# Binding the CPYC face of a legume glutaredoxin

An aromatic ring stands out at this site: the tyrosine of the Cys-Pro-Tyr-Cys motif. The target is a glutaredoxin domain-containing protein from Fabaceae, and the binder is a 93-residue minibinder.

Target sequence: MAASYARLTVTALVLIALAPTFLQSSASVSASSVGKFVDETINSHKIVIFSKTYCPYCRRAKALFKELNQIPHVVELDEREDGSQIQEILINIVGKRTVPQVFVNGQHLGGSDDTAAYYESRHLHKLLGIKEEHRDDL

Starting binder: MKPKVFMNDREVELTKNIEELKEKFAEVVEEDYGEVKIEEDEDGLITLKAGDEAEVLLFKSKNHIGLAYKDKNEPEPVVVKIDVDTFTKEIVQ

Co-folded model of the target and the binder:
Amino acid sequence: MAASYARLTVTALVLIALAPTFLQSSASVSASSVGKFVDETINSHKIVIFSKTYCPYCRRAKALFKELNQIPHVVELDEREDGSQIQEILINIVGKRTVPQVFVNGQHLGGSDDTAAYYESRHLHKLLGIKEEHRDDL
Amino acid sequence: MKPKVFMNDREVELTKNIEELKEKFAEVVEEDYGEVKIEEDEDGLITLKAGDEAEVLLFKSKNHIGLAYKDKNEPEPVVVKIDVDTFTKEIVQ
């Protein structure tokens, strides 16, 4: 039954040949569409927060910028069809799937705890180009 | 069955009332850490703290209560979405 063997052999070779092409094509499509959106968003706005509407840590991060009279560009992942794809891209960029993920001047600041730490140390004021004399220490 | 969560091995039964949730989690923080400081910002975000060791966040939107807290048994904070219309929870970590 040489025909049965030949079919199985051809099937295995086809799967091997398609695997690299499939993975490459999927990565290219993701990088060219969702990845481009993420990259352009990060680099087109002074402050970007990748967020989910129900997450208290996202709300805290937004509140810190509001206290500084700054209006972040917010991407609410739970309101987008491509939200999970954006999270996959964020894993590749910053190594984390969690929200919030905060970017200032195109640089990754971190999550809610990192943003709060920058705020408490006044480094966030420096990154945003604002003066500390507006804080009331009383 | 009413939804519940665990914080530091302590069972907490959830409610649809954010003030009741605040009181329940304030009790957990005070019992486990010996103190609790409660703050609320102008937009209604409630923060419960014990120094740098414990933190609980609560806020209410139209249809949801968001709850987040640090748990000693978890590497990441626990994040909970409570639907106030259906009285269901989703742990979203």

The binder lays its β-sheet over target P56 and Y57, with target Y54, R59, R60 and K66 nearby. All structures are computed, and each effect described here reflects how a model rates the interface, with nothing measured. Every mutant is built on and compared with the working design, the best so far, which is initially the starting binder. Substitutions always refer to the binder.

## The central sheet and the acidic loop

Mutant 1 combines E55L, L57T and V79A. E55 forms a salt bridge with target R60 and lies near target D113, L57 rests on target P56 and Y57, and V79 also meets Y57. Predicted affinity falls sharply, and the binder has no reliable placement. Losing an ion pair and shrinking two hydrophobic side chains could each contribute.

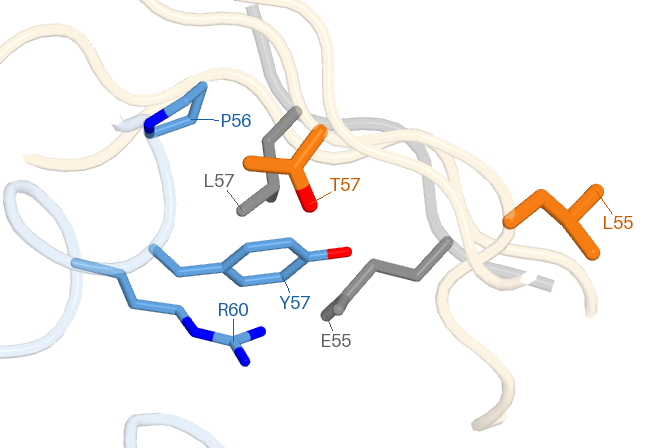
L57T and E55L overlaid on the earlier pose by target P56, Y57 and R60, with old side chains gray, new ones orange and target residues blue. Here and below, any dashes link polar atoms that lie close in one sampled model; only those that persist from model to model count as bonds in the text.

Mutant 2 is L57Y alone, replacing the leucine over target P56 and Y57. It comes out far behind in the prediction, with an uncertain binding mode. A rigid phenol may be too large for this spot.

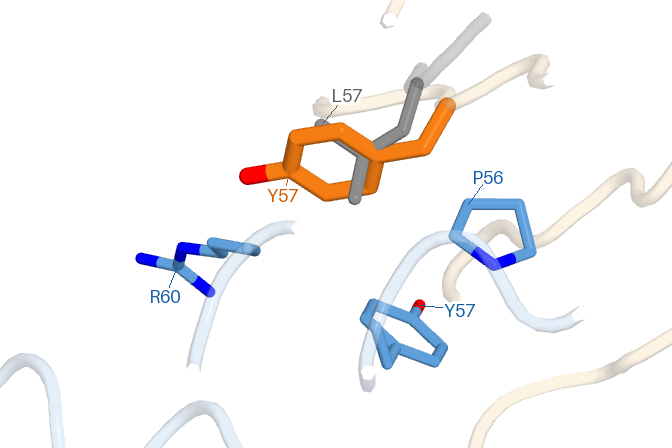
L57Y beside target P56, Y57 and R60.

Mutant 3 carries D41S, L45I and A68K. D41 grazes target A63, L45 leans on target R59 and R60, and A68 sits against target P56 and Y57. The set is predicted to be severely damaging and docks unreliably. A buried lysine at 68 is a plausible cause, though not an isolated one.

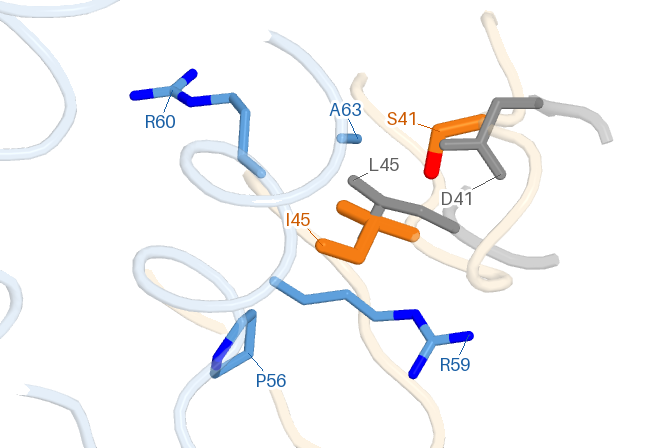
L45I and D41S overlaid on the earlier pose, near target P56, R59, R60 and A63.

In mutant 4, E42M replaces a loop glutamate paired with target K66. The modelled interaction gets much weaker and no clear pose emerges. Methionine cannot offer charge complementarity, which may matter at this edge.

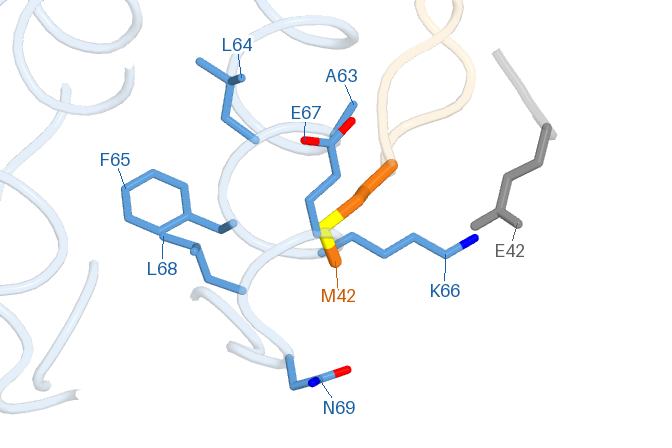
E42M overlaid on the earlier pose, along target A63 to N69.

Mutant 5, D43L, changes the neighbouring acid, also paired with target K66. The predicted effect is strongly negative, leaving the placement uncertain. Leucine is probably a poor match for these basic surroundings.

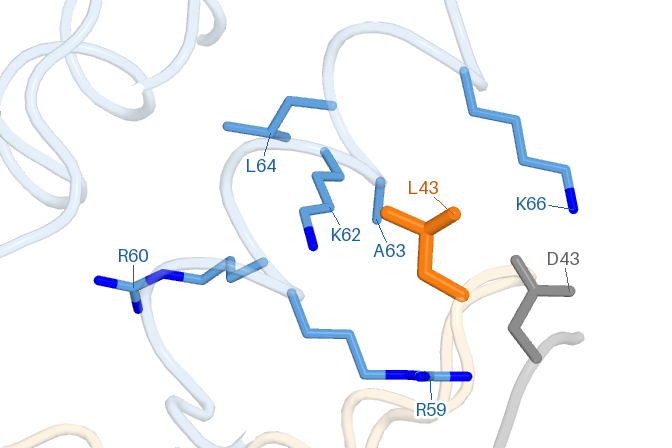
D43L overlaid on the earlier pose, near target R59, R60, K62 and K66.

Mutant 6 joins D43N, A68V and V92F. The original residues contact target K66, the P56–Y57 pair and Y54, respectively. Predicted affinity drops steeply, without a dependable pose. Lost charge and added bulk cannot be separated here.

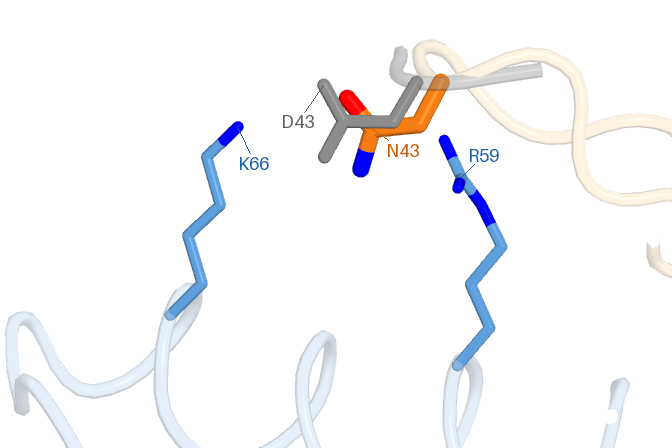
D43N overlaid on the earlier pose, with target R59 and K66.

## Around the motif's proline and tyrosine

Mutant 7 is P77M, at a loop proline lying against target Y57. The prediction puts it far behind and cannot place it firmly. The longer side chain may crowd the tyrosine.

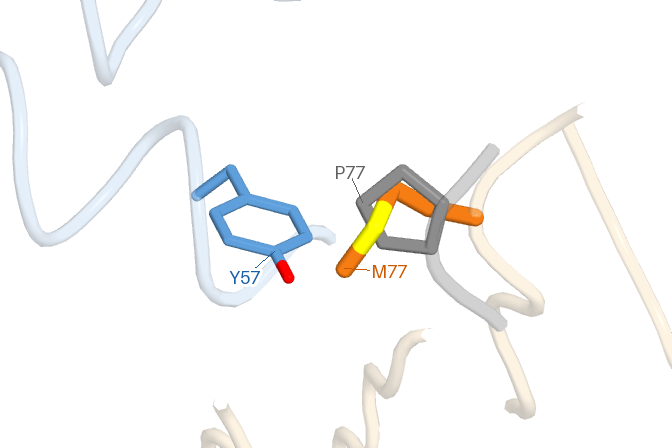
P77M next to target Y57.

Mutant 8 brings L45V, F59Q and K81E. L45 touches target R59 and R60, F59 covers target P56 and R59, and K81 lies along target Y54. The modelled interaction weakens greatly and its geometry becomes uncertain. Reduced nonpolar surface across the sheet is one possible reason.

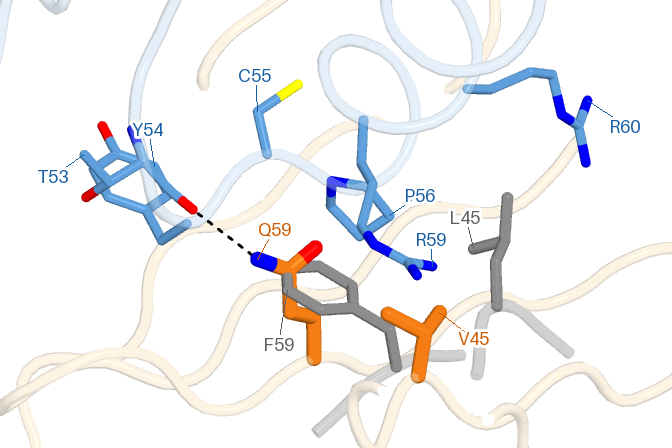
F59Q and L45V against target T53 to P56, R59 and R60.

Mutant 9 has E42R, E55K and L57E, altering the partners of target K66, R60 and the P56–Y57 pair, respectively. These are predicted to be highly damaging, and no pose is trustworthy. In the original arrangement, positive charges would face basic target residues and a carboxylate would sit on a hydrophobic patch.

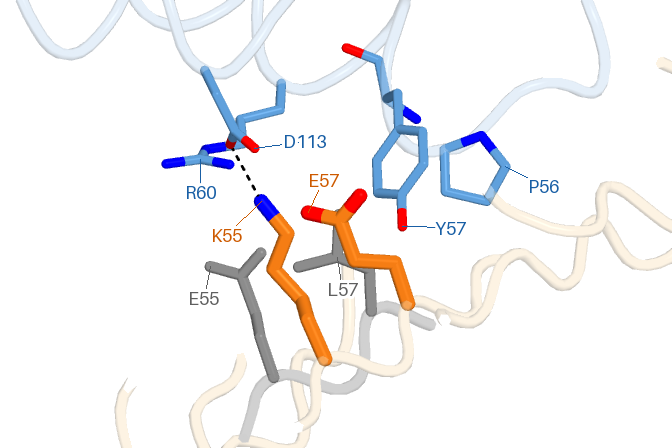
L57E and E55K near target P56, Y57, R60 and D113.

Mutant 10 introduces F59Y, G66Y and L67Y. F59 contacts target P56 and R59, while G66 skims target Y54 and P56 and L67 only brushes P56. Predicted affinity falls a long way, with docking unresolved. The sheet may lack room for so much aromatic bulk.

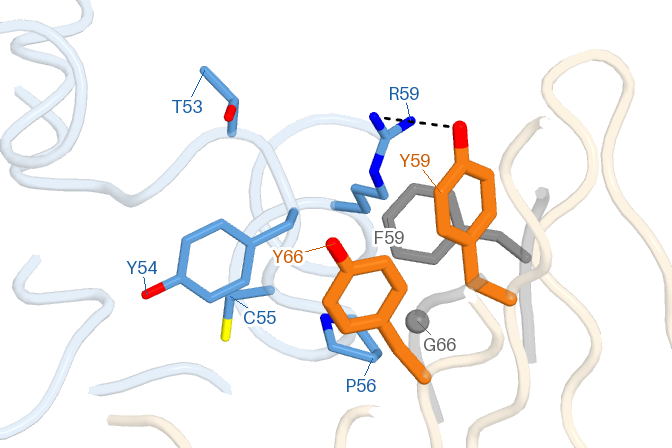
F59Y and G66Y by target T53 to P56 and R59.

Mutant 11 consists of D41E, F59E and Y69R. D41 and Y69 make marginal contact with target A63 and Y57, respectively, and F59 lies on target P56 and R59. The predicted effect is heavily negative, with no settled pose. Glutamate at 59 might suit the arginine yet cover the proline poorly, although its effect is not isolated.

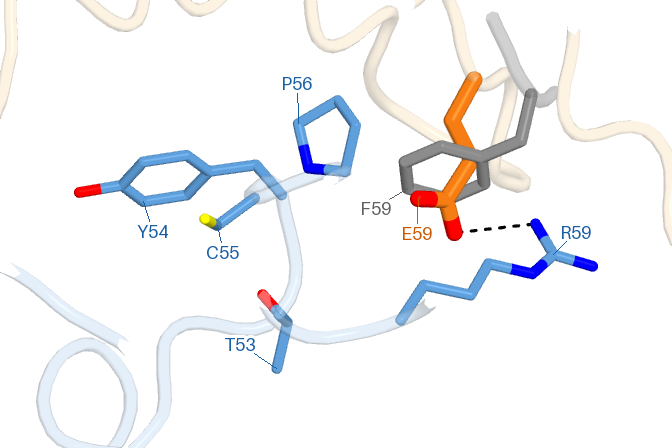
F59E facing target T53 to P56 and R59.

Mutant 12 tests A68V alone, at the alanine against target P56 and Y57. It trails by a wide margin in the prediction and docks ambiguously. Two extra methyl groups appear to be too much, which fits the results of mutants 3 and 6.

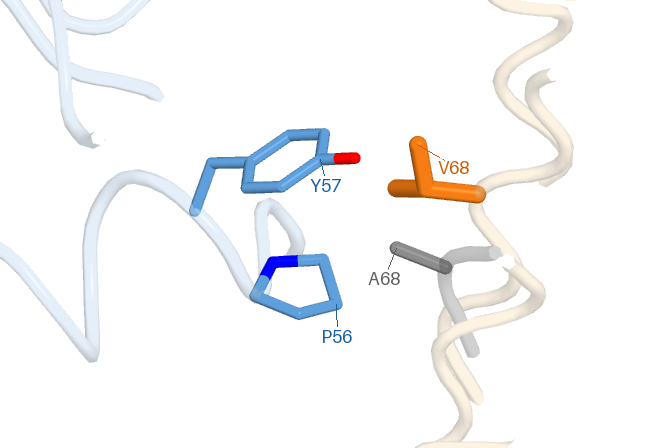
A68V against target P56 and Y57.

## The basic flank and the sheet beside it

Mutant 13 combines D43S, L57W and F59A. D43 pairs with target K66, while L57 and F59 share target P56 and reach Y57 and R59, respectively. The modelled interaction gets far weaker and lacks a reliable pose. Lost charge, crowding at 57 and a gap at 59 are all candidates.

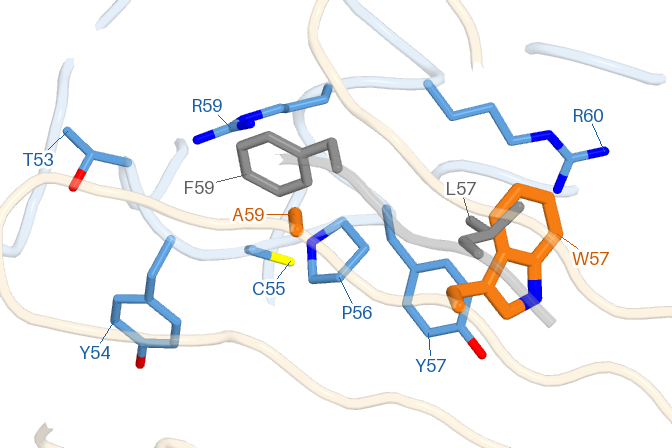
L57W and F59A over target T53 to Y57, R59 and R60.

Mutant 14 is D43N by itself, again at the partner of target K66. Predicted affinity plunges, and the placement is unclear. Asparagine has nearly the shape of aspartate, so this result, together with D43L, points to the negative charge.

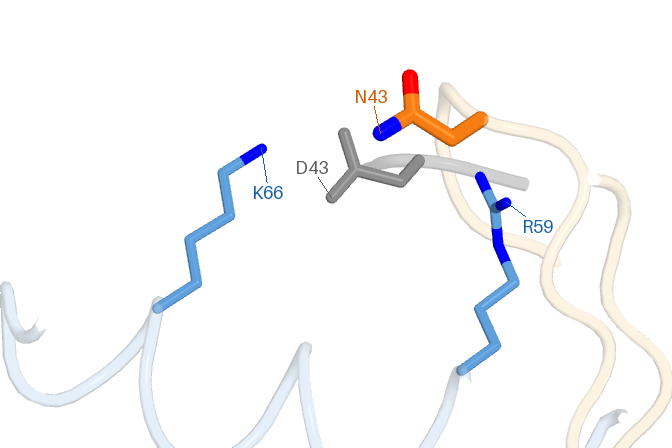
D43N overlaid on the earlier pose, near target R59 and K66.

Mutant 15, L57F, swaps the leucine on target P56 and Y57 for phenylalanine. This is predicted to be very damaging, again without a firm pose. Since tyrosine behaves likewise, ring size or shape is a likelier problem than the hydroxyl. The starting pose may also simply be fragile, and the starting binder remains the working design.

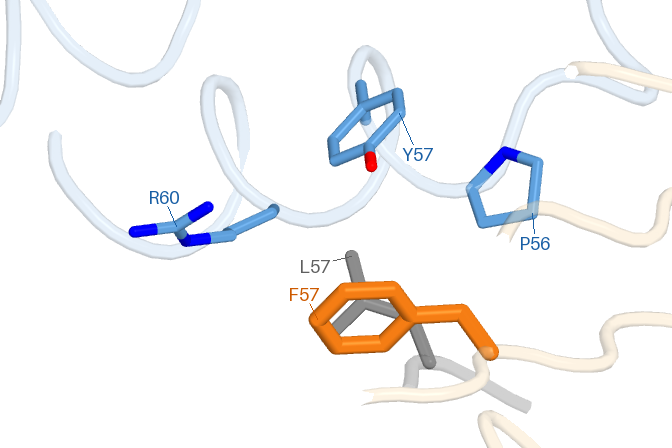
L57F beside target P56, Y57 and R60.

## The rim and the contacts inside it

Mutant 16 carries L45F, S61V and Q93D. L45 leans on target R59 and R60, whereas S61 and Q93 have no persistent partner. Predicted affinity rises, and this becomes the working design. F45 lies on target P56 and R59, V61 meets target Y54, and D93 forms a salt bridge with target R97. Binder F59 also reaches target C55, and binder K62 pairs with target E79. The link from binder D43 to target K66 disappears, so that particular pairing is dispensable here. Broader coverage probably helps, but no single substitution can be credited.

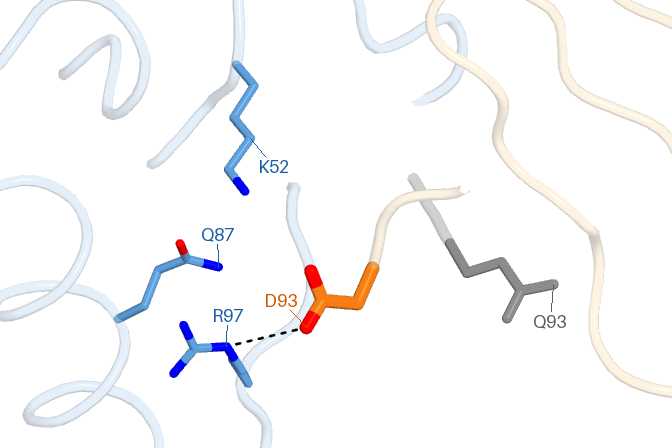
Q93D near target K52, Q87 and R97.

Mutant 17 is F59M, at a ring that now touches target Y54, C55, P56 and R59. It comes out ahead in the prediction and is carried forward. M59 keeps only P56 and R59, while binder V61 gains target T53. A flexible hydrophobic chain may fit more easily beside the new F45. The earlier Q, Y, E and A variants all came with other substitutions and in a different background.

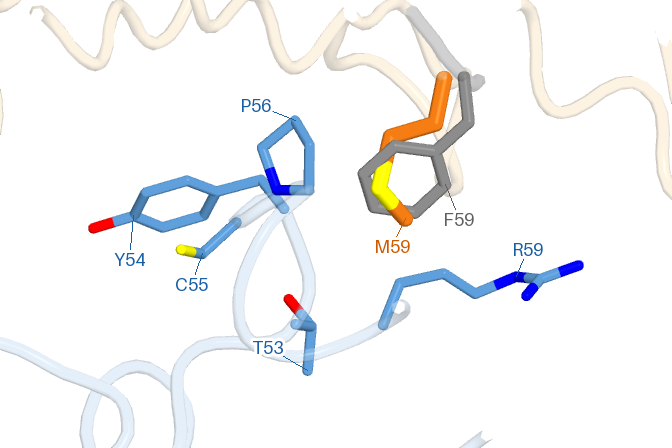
F59M against target T53 to P56 and R59.

Mutant 18, P77G, removes the proline that rests on target Y57. The predicted effect is positive, and the working design takes it on. G77 hardly reaches the tyrosine, but binder K70 now lies against it and binder V79 gains target C55. A smaller, more flexible residue may let the sheet settle closer, consistent with the opposite result for methionine.

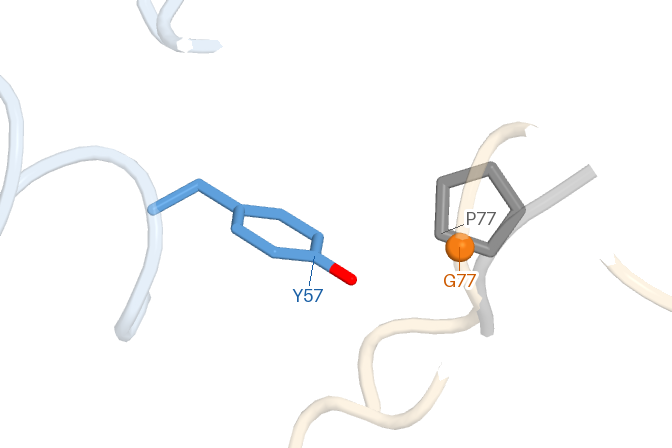
P77G next to target Y57.

Mutant 19 makes A68N, Y69W and D93E. A68 contacts target P56 and Y57, Y69 just brushes Y57, and D93 lies against target R97 in a salt bridge. The modelled interaction gets much weaker, with no dependable pose, and the substitutions are dropped. Enlarging 68 is suspect given A68V, though the other two may contribute.

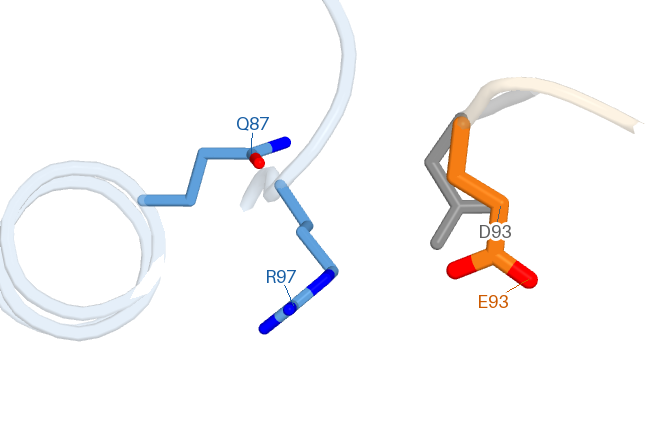
D93E near target Q87 and R97.

## What the site favors

The best design is mutant 18, carrying L45F, F59M, S61V, P77G and Q93D. It is far ahead of the starting binder in the prediction, and its interface is modelled with confidence.

Final binder: MKPKVFMNDREVELTKNIEELKEKFAEVVEEDYGEVKIEEDEDGFITLKAGDEAEVLLMKVKNHIGLAYKDKNEPEGVVVKIDVDTFTKEIVD

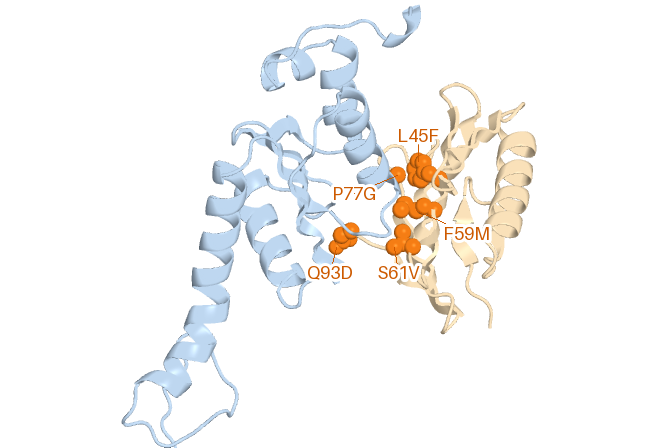
The final complex, with the target pale blue, the binder pale orange and side chains that differ from the start as orange spheres.

The predictions favor a snug nonpolar surface over target P56 and Y57. On the binder, that means leucine at 57, alanine at 68, flexible methionine at 59 and glycine at 77. Binder F45 extends the cover to target R59, V79 meets target C55 and Y57, V61 meets target T53, and K81 and V92 lie on target Y54. These supporting positions are never varied alone.

Around this core, the favored design matches charges. Binder D43, E55 and D93 pair with target R59, R60 and R97, respectively, while binder K62 and K70 pair with target E79 and D113. The predictions argue against aromatic rings at 57, anything larger than alanine at 68, a long side chain at 77 and, at least in the starting background, loss of the acids at 42 and 43.